The binder covers a surface of Campylobacter acyl-CoA thioesterase made of an exposed strand edge, the helix beside it and neighbouring loops rich in nonpolar side chains.

Target sequence: MKEYKFRARFYDADPMGVMWHGNYVKLCEDARCEFWRDAGYTYMQMRDDGFIYPIIKMEFKFIAPILFDDEVAVSIELLECDTIIKFSYRIKSPSGALLAKATTSQAAVELDSKRTLYEIPPQLRACADKILAEKNSVSKISATNEISAENEISVANKAAPEQDRSQNAAANEILPSNNGQ

Starting minibinder, 67 residues: MTPNELFIELADEAARDLARQSKERGLGDFYQNPDITFDVDFWAGRVDATVTFPDGEQVHATARKRN

The binder's first strand pairs with the backbone of target Ile56, Met58 and Phe60, while its first helix lies across target Trp20, His21 and Val25. None of these binders has been made or assayed, so structures and outcomes alike are computed. Each trial mutates the current lead, initially the starting design.

What does A11Y/D35Y/T37K/F38M do? In the binder's helix, Ala11 grazes target Val25. In its strand, Asp35 forms a salt bridge with target Lys61, Thr37 meets target Lys57 and Glu59, and Phe38 rests against target Met58 and Phe60.

Prediction: Computed binding goes down sharply. Binder Tyr11 reaches target Met58, but Met38 keeps only its backbone hydrogen bond, the salt bridge disappears, and binder Lys37 sits near the like charge of target Lys57. Any of these last three changes could contribute.

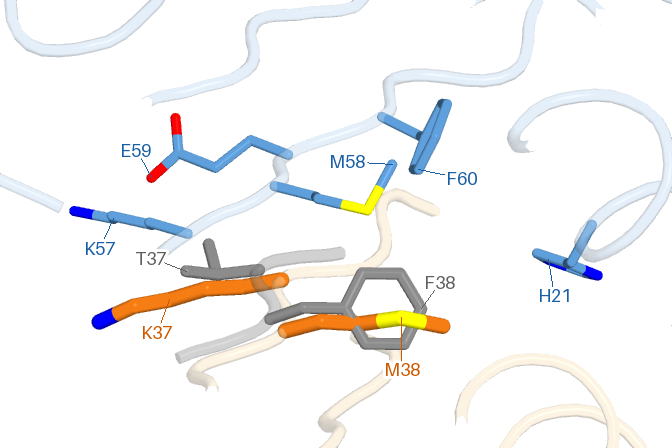
F38M and T37K near target Lys57, Met58, Glu59 and Phe60, with old side chains gray, new ones orange and target residues blue. Each close-up shows one of several predicted models, with close polar atoms joined by dashes; some don't hold up in repeat predictions, and the text doesn't count them.

How does I8L/V40S fare? Binder Ile8, in the helix, touches target Val25, Lys26 and Glu29, while Val40, in the strand, lies against target Ile55 and Ile56.

Prediction: Computed binding is about the same, and the lead stays. Binder Leu8 loses target Glu29, and Ser40 loses target Ile55 but still hydrogen-bonds to the Ile56 backbone. Preserved strand pairing may be why the smaller side chain is tolerated.

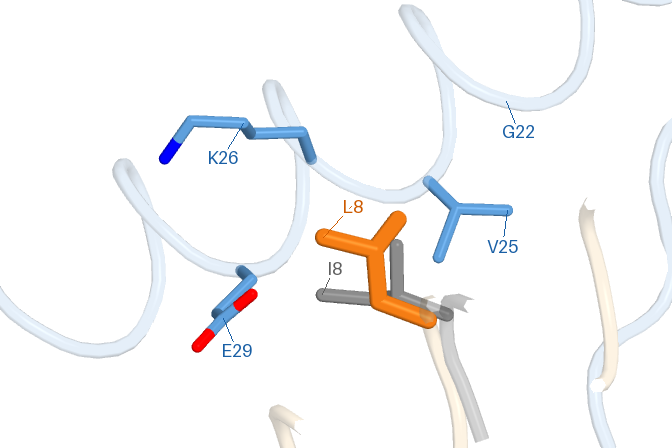
I8L beside target Gly22, Val25, Lys26 and Glu29.

What about I8F/F30Y? This puts a ring where binder Ile8 meets the target helix and adds a hydroxyl to binder Phe30, a loop residue touching target His21.

Prediction: The pair is predicted to destabilize the complex. Binder Tyr30 still touches target His21, while Phe8 keeps target Val25 and Glu29 but loses Lys26. A rigid ring may fit that helix less well than an aliphatic chain, though neither mutation is tried alone.

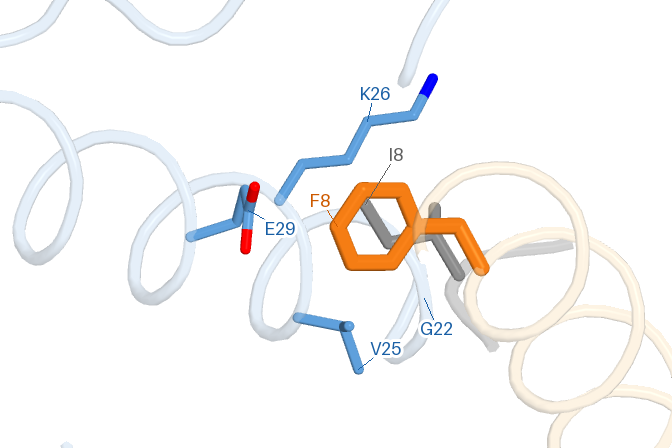
I8F beside target Gly22, Val25, Lys26 and Glu29.

What follows from R16H/F38I? The binder's helical Arg16 leans on target Trp20, and its Phe38 covers target Met58 and Phe60.

Prediction: Computed binding drops steeply. Binder His16 stays against target Trp20, but Ile38 loses both side-chain contacts while keeping its backbone bond. Both trials that remove Phe38 fare very poorly, suggesting that its broad ring matters, although each includes other mutations.

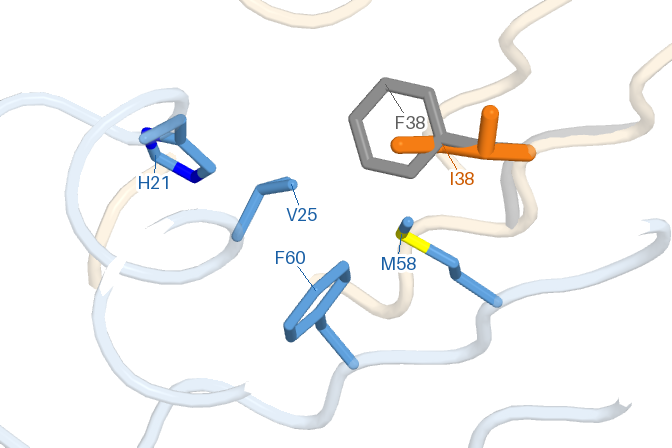
F38I among target His21, Val25, Met58 and Phe60.

Does Q32F change anything? Binder Gln32 is a loop residue with no lasting target contact.

Prediction: The modelled complex is about as stable as before, and the mutation is not kept. The new ring reaches target Pro65, but that nonpolar contact apparently adds little.

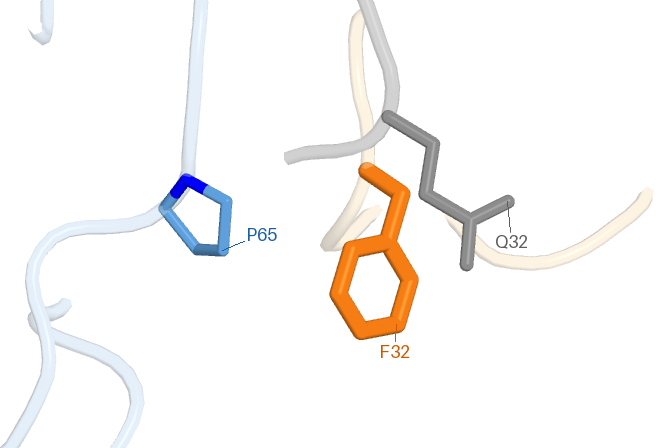
Q32F next to target Pro65.

What happens with R16Y/P34G? Binder Arg16 lies against target Trp20, and Pro34, early in the binder's strand, skims target Phe60, Lys61 and Phe62.

Prediction: Computed binding goes up, and this becomes the current lead. Both new residues touch the target only lightly. Elsewhere, binder Ile8 meets target Gly22, binder Asp12 hydrogen-bonds to that glycine's backbone, and binder Tyr31 reaches target Trp20. The pair may act indirectly, by letting neighbours settle.

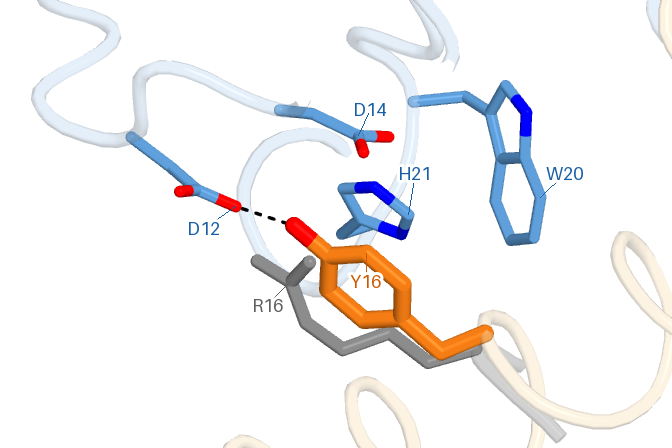
R16Y near target Asp14, Trp20 and His21.

How does the lead respond to P3E/N4L/A11V/K23R, all in its helix? Asn4 contacts target Glu29. The others make glancing contacts: Pro3 with target Ile52 and Pro54, Ala11 with target Val25, and Lys23 with target Met16.

Prediction: These mutations are predicted to destabilize the complex. Binder Leu4 keeps target Glu29, Val11 and Arg23 engage their partners more fully, and Glu3 has no lasting contact. A charge may be unwelcome beside that nonpolar patch, but the contacts do not settle the cause.

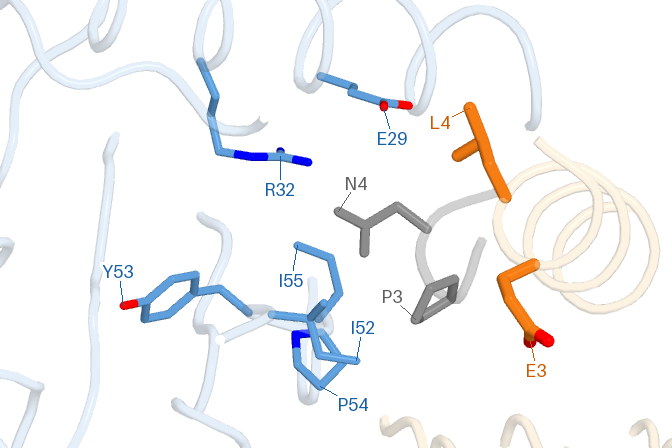
N4L and P3E near target Glu29, Arg32, Ile52 and Pro54.

What is the effect of D35G, which removes the binder side chain salt-bridged to target Lys61?

Prediction: Computed binding hardly moves, so Asp35 stays. The salt bridge goes, but binder Asn33 and Gly34 gain backbone hydrogen bonds with target Phe62. Longer strand pairing may offset the lost charge pair.

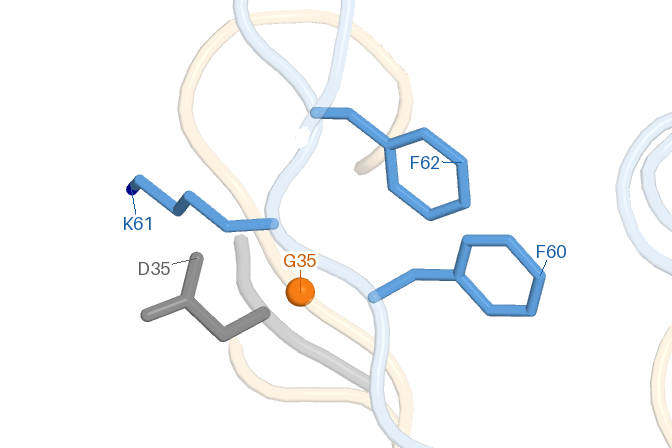
D35G alongside target Phe60, Lys61 and Phe62.

What does one more carbon do in V40I? Binder Val40 sits against target Ile55 and Ile56 and bonds to the latter's backbone.

Prediction: The mutation is predicted to destabilize the complex strongly. Binder Ile40 keeps those contacts and adds target Lys57, while binder Ile8 loses target Gly22. Since serine was tolerated, crowding is a plausible cause, though the contacts alone do not show it.

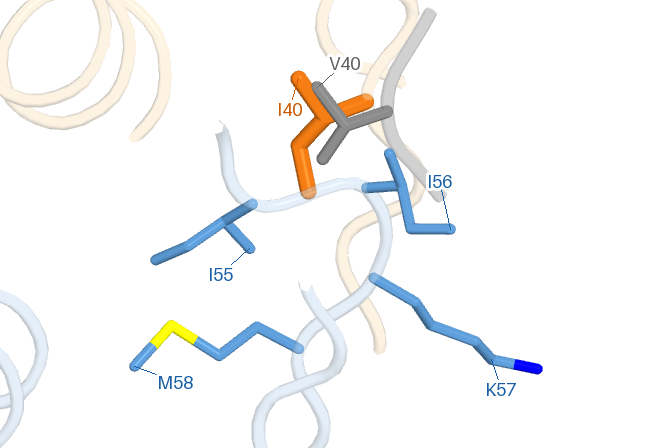
V40I against target Ile55, Ile56, Lys57 and Met58.

How does F30D turn out? In the current lead, this binder loop ring rests on target Trp20.

Prediction: There is little change in computed binding, and the lead stands. Binder Asp30 makes no lasting contact, which suggests that the ring contributes little in this pose.

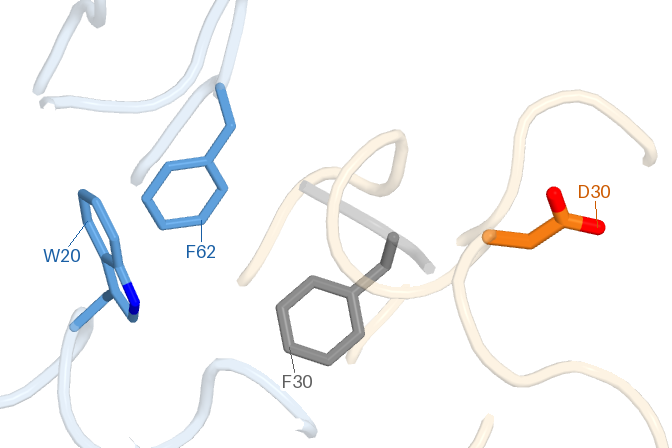
F30D near target Trp20 and Phe62.

What comes of K23R/F30N/D39Y/V40P? Binder Lys23 brushes target Met16, and Phe30 touches target Trp20. In the binder's strand, Asp39 skims target Ile56 and Lys57, and Val40 pairs with target Ile56.

Prediction: Computed binding holds roughly level, and nothing is carried forward. Binder Pro40, lacking an amide hydrogen, loses the backbone bond but still touches target Ile55 and Ile56. New contacts, including binder Tyr39 with target Lys57 and binder Asn30 with target Met16, may compensate.

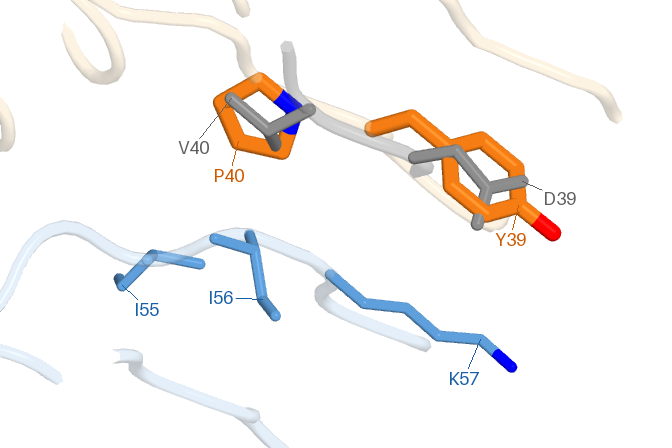
V40P and D39Y beside target Ile55, Ile56 and Lys57.

Does D29N matter? It removes a negative charge from a binder loop position with no regular partner on the target.

Prediction: It is predicted to stabilize the complex and joins the current lead. Asn29 has no partner either, yet binder Ala19 reaches target Val18, binder Phe42 reaches target Ile56, and binder Gly34 pairs with the backbone of target Phe62. The effect appears indirect, perhaps through the loop's shape or charge.

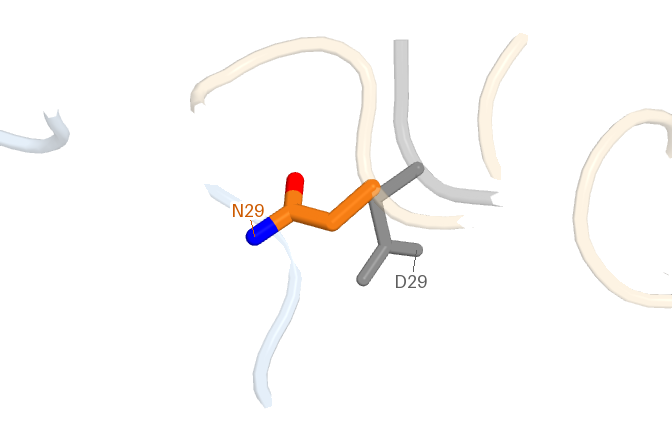
D29N, with no target residue close enough to be drawn.

What does Q32F do in this lead, where binder Gln32 already touches target Pro65?

Prediction: This time computed binding goes down. Phe32 touches the same proline, so the contacts do not explain the loss. A mutation that is neutral in one background can be costly in another.

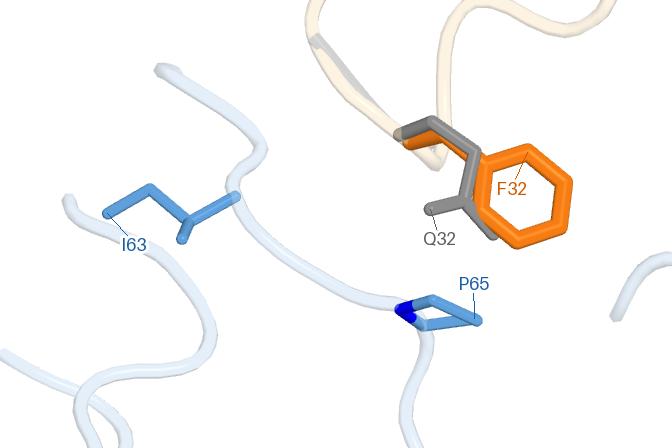
Q32F near target Ile63 and Pro65, with the old binder laid onto the new pose.

And F42T? Binder Phe42, in the loop after the strand, spans target Pro54, Ile56 and Val109.

Prediction: Computed binding falls by a wide margin. Binder Thr42 only grazes target Pro54 and Ile55. A short polar side chain probably cannot cover the hydrophobic patch that the ring occupied.

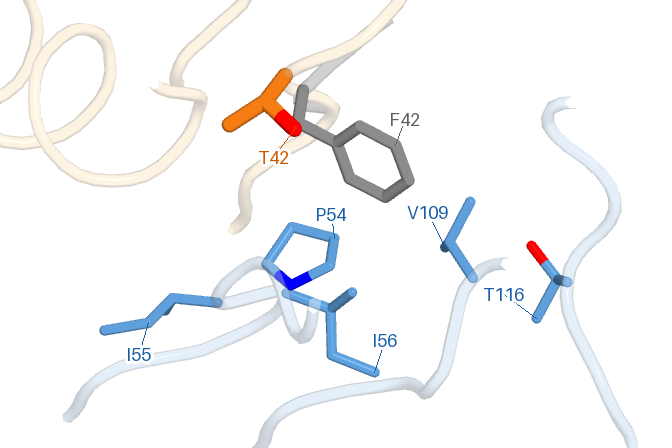
F42T among target Pro54, Ile55, Ile56 and Val109.

Where does A15L/N33G/G34V/W43Y take the design? The binder's helical Ala15 touches target His21. In its strand, Asn33 brushes target Phe62 and Gly34 bonds to that residue's backbone, while its loop residue Trp43 lies against target Val109 and Lys114.

Prediction: Together they are predicted to stabilize the complex, giving a new current lead with a shifted pose. Binder Leu15 spans target Trp20 and His21. Binder Gly33 and Val34 both bond to the backbone of target Phe62, with Val34 adding nonpolar contact. Binder Tyr43 hydrogen-bonds to the backbones of target Lys114 and Thr116 and to the Thr116 side chain. Fuller packing and new hydrogen bonds may both help, but no single mutation can be credited.

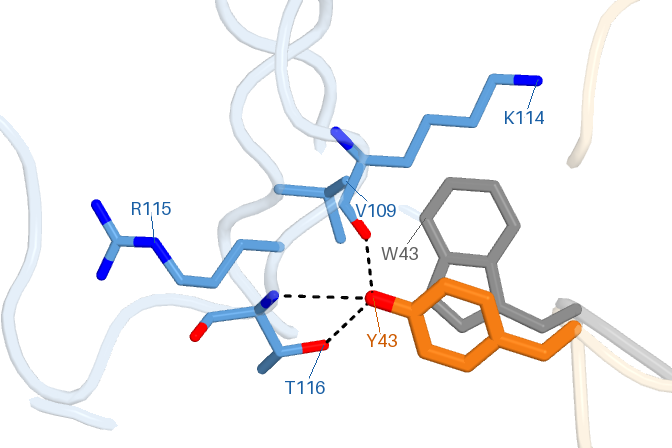
W43Y near target Val109, Lys114 and Thr116, with the old binder laid onto the new pose.

What happens when G33D adds a side chain where binder Gly33 pairs with target Phe62?

Prediction: Modelled stability is essentially unchanged, and Gly33 stays. Asp33 makes the same backbone bond, which evidently does not require glycine, although binder Gln32 loses its bond to target Ile63.

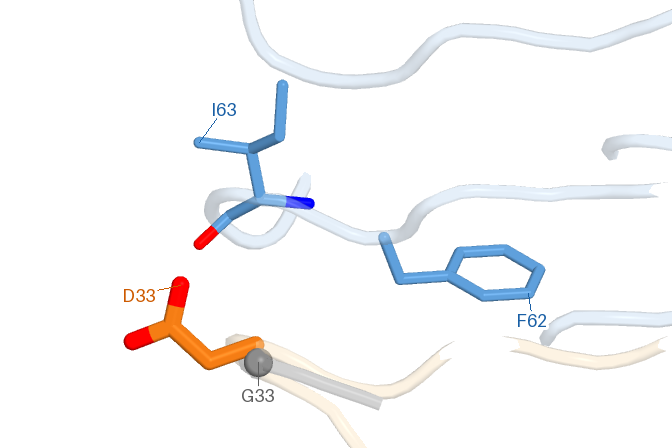
G33D beside target Phe62 and Ile63.

How does L15N/F30V/Y31A/D35G compare? Binder Leu15, Phe30 and Tyr31 all touch target Trp20 and His21. Tyr31 also meets target Val18 and Ala169 and bonds to the backbone of target Ile174, while binder Asp35 pairs with target Lys61.

Prediction: Computed binding goes down, and the pose shifts. Binder Asn15 keeps only target His21, Val30 keeps only target Trp20, and Ala31 merely brushes target Phe62. The salt bridge also goes, but D35G alone was neutral earlier, so thinner packing seems the likelier cause.

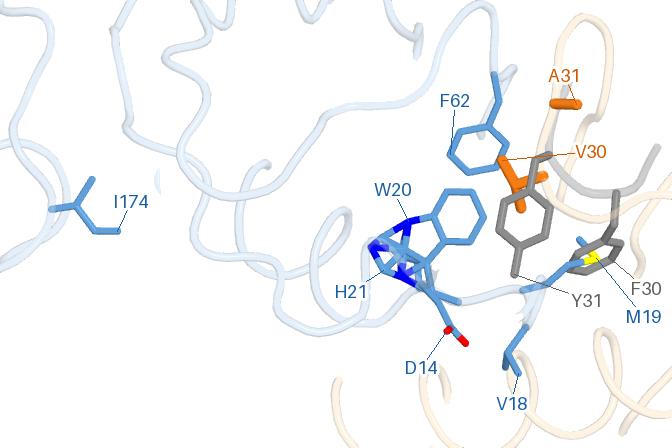
Y31A and F30V near target Val18, Trp20, His21 and Ile174.

What results from Y31I/Q32V/D35Q/Y43T? Binder Tyr31 sits by target Trp20 and His21, and binder Gln32 hydrogen-bonds to target Ile63 and Ser166. Binder Asp35 pairs with target Lys61, and Tyr43 bonds to target Lys114 and Thr116.

Prediction: The set is predicted to destabilize the complex. Binder Ile31 contacts target Pro65 instead, Val32 loses the hydrogen bonds, Gln35 touches target Lys61 without a salt bridge, and Thr43 has no lasting contact. The shorter loop side chains probably cannot reach the old partners, though their shares of the loss are unknown.

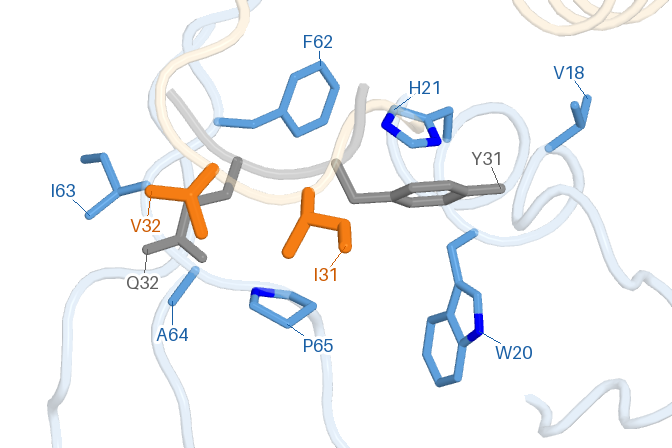
Y31I and Q32V near target Trp20, His21, Ile63 and Pro65.

The best design overall carries A15L/R16Y/D29N/N33G/P34V/W43Y. Its computed binding is far above that of the start, and its interface is predicted with confidence.

Final sequence: MTPNELFIELADEALYDLARQSKERGLGNFYQGVDITFDVDFYAGRVDATVTFPDGEQVHATARKRN

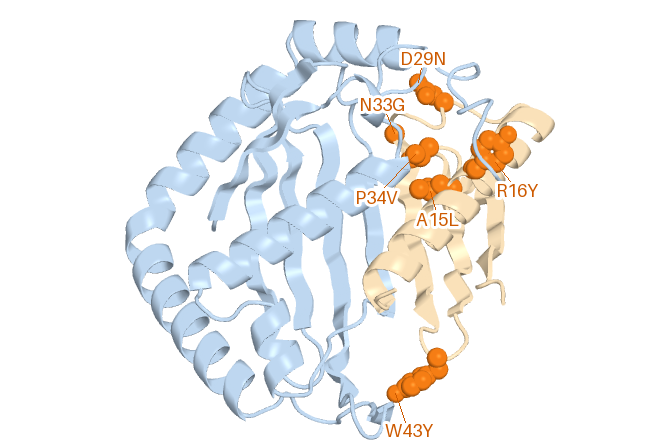
The whole final complex, with the target pale blue, the binder pale orange and side chains that differ from the start as orange spheres.

Against this target, the predictions favor a binder strand that pairs with the backbone of target Ile56, Met58, Phe60 and Phe62. They favor an aromatic ring at binder position 42, over target Pro54, Ile56 and Val109, and probably another at 38, over target Met58 and Phe60. Between them, position 40 suits a compact residue such as valine.

On evidence from combined mutations, they also favor binder Leu15 and Tyr31 around target Trp20 and His21, Val34 against target Phe62, and hydrogen-bonding side chains at binder positions 32 and 43. Asparagine is preferred to aspartate at binder position 29, while the salt bridge from Asp35 appears dispensable. The binder changes to avoid are shrinking the rings at 31, 38 or 42, enlarging Val40 to isoleucine, and replacing Gln32 with phenylalanine once it contacts the target.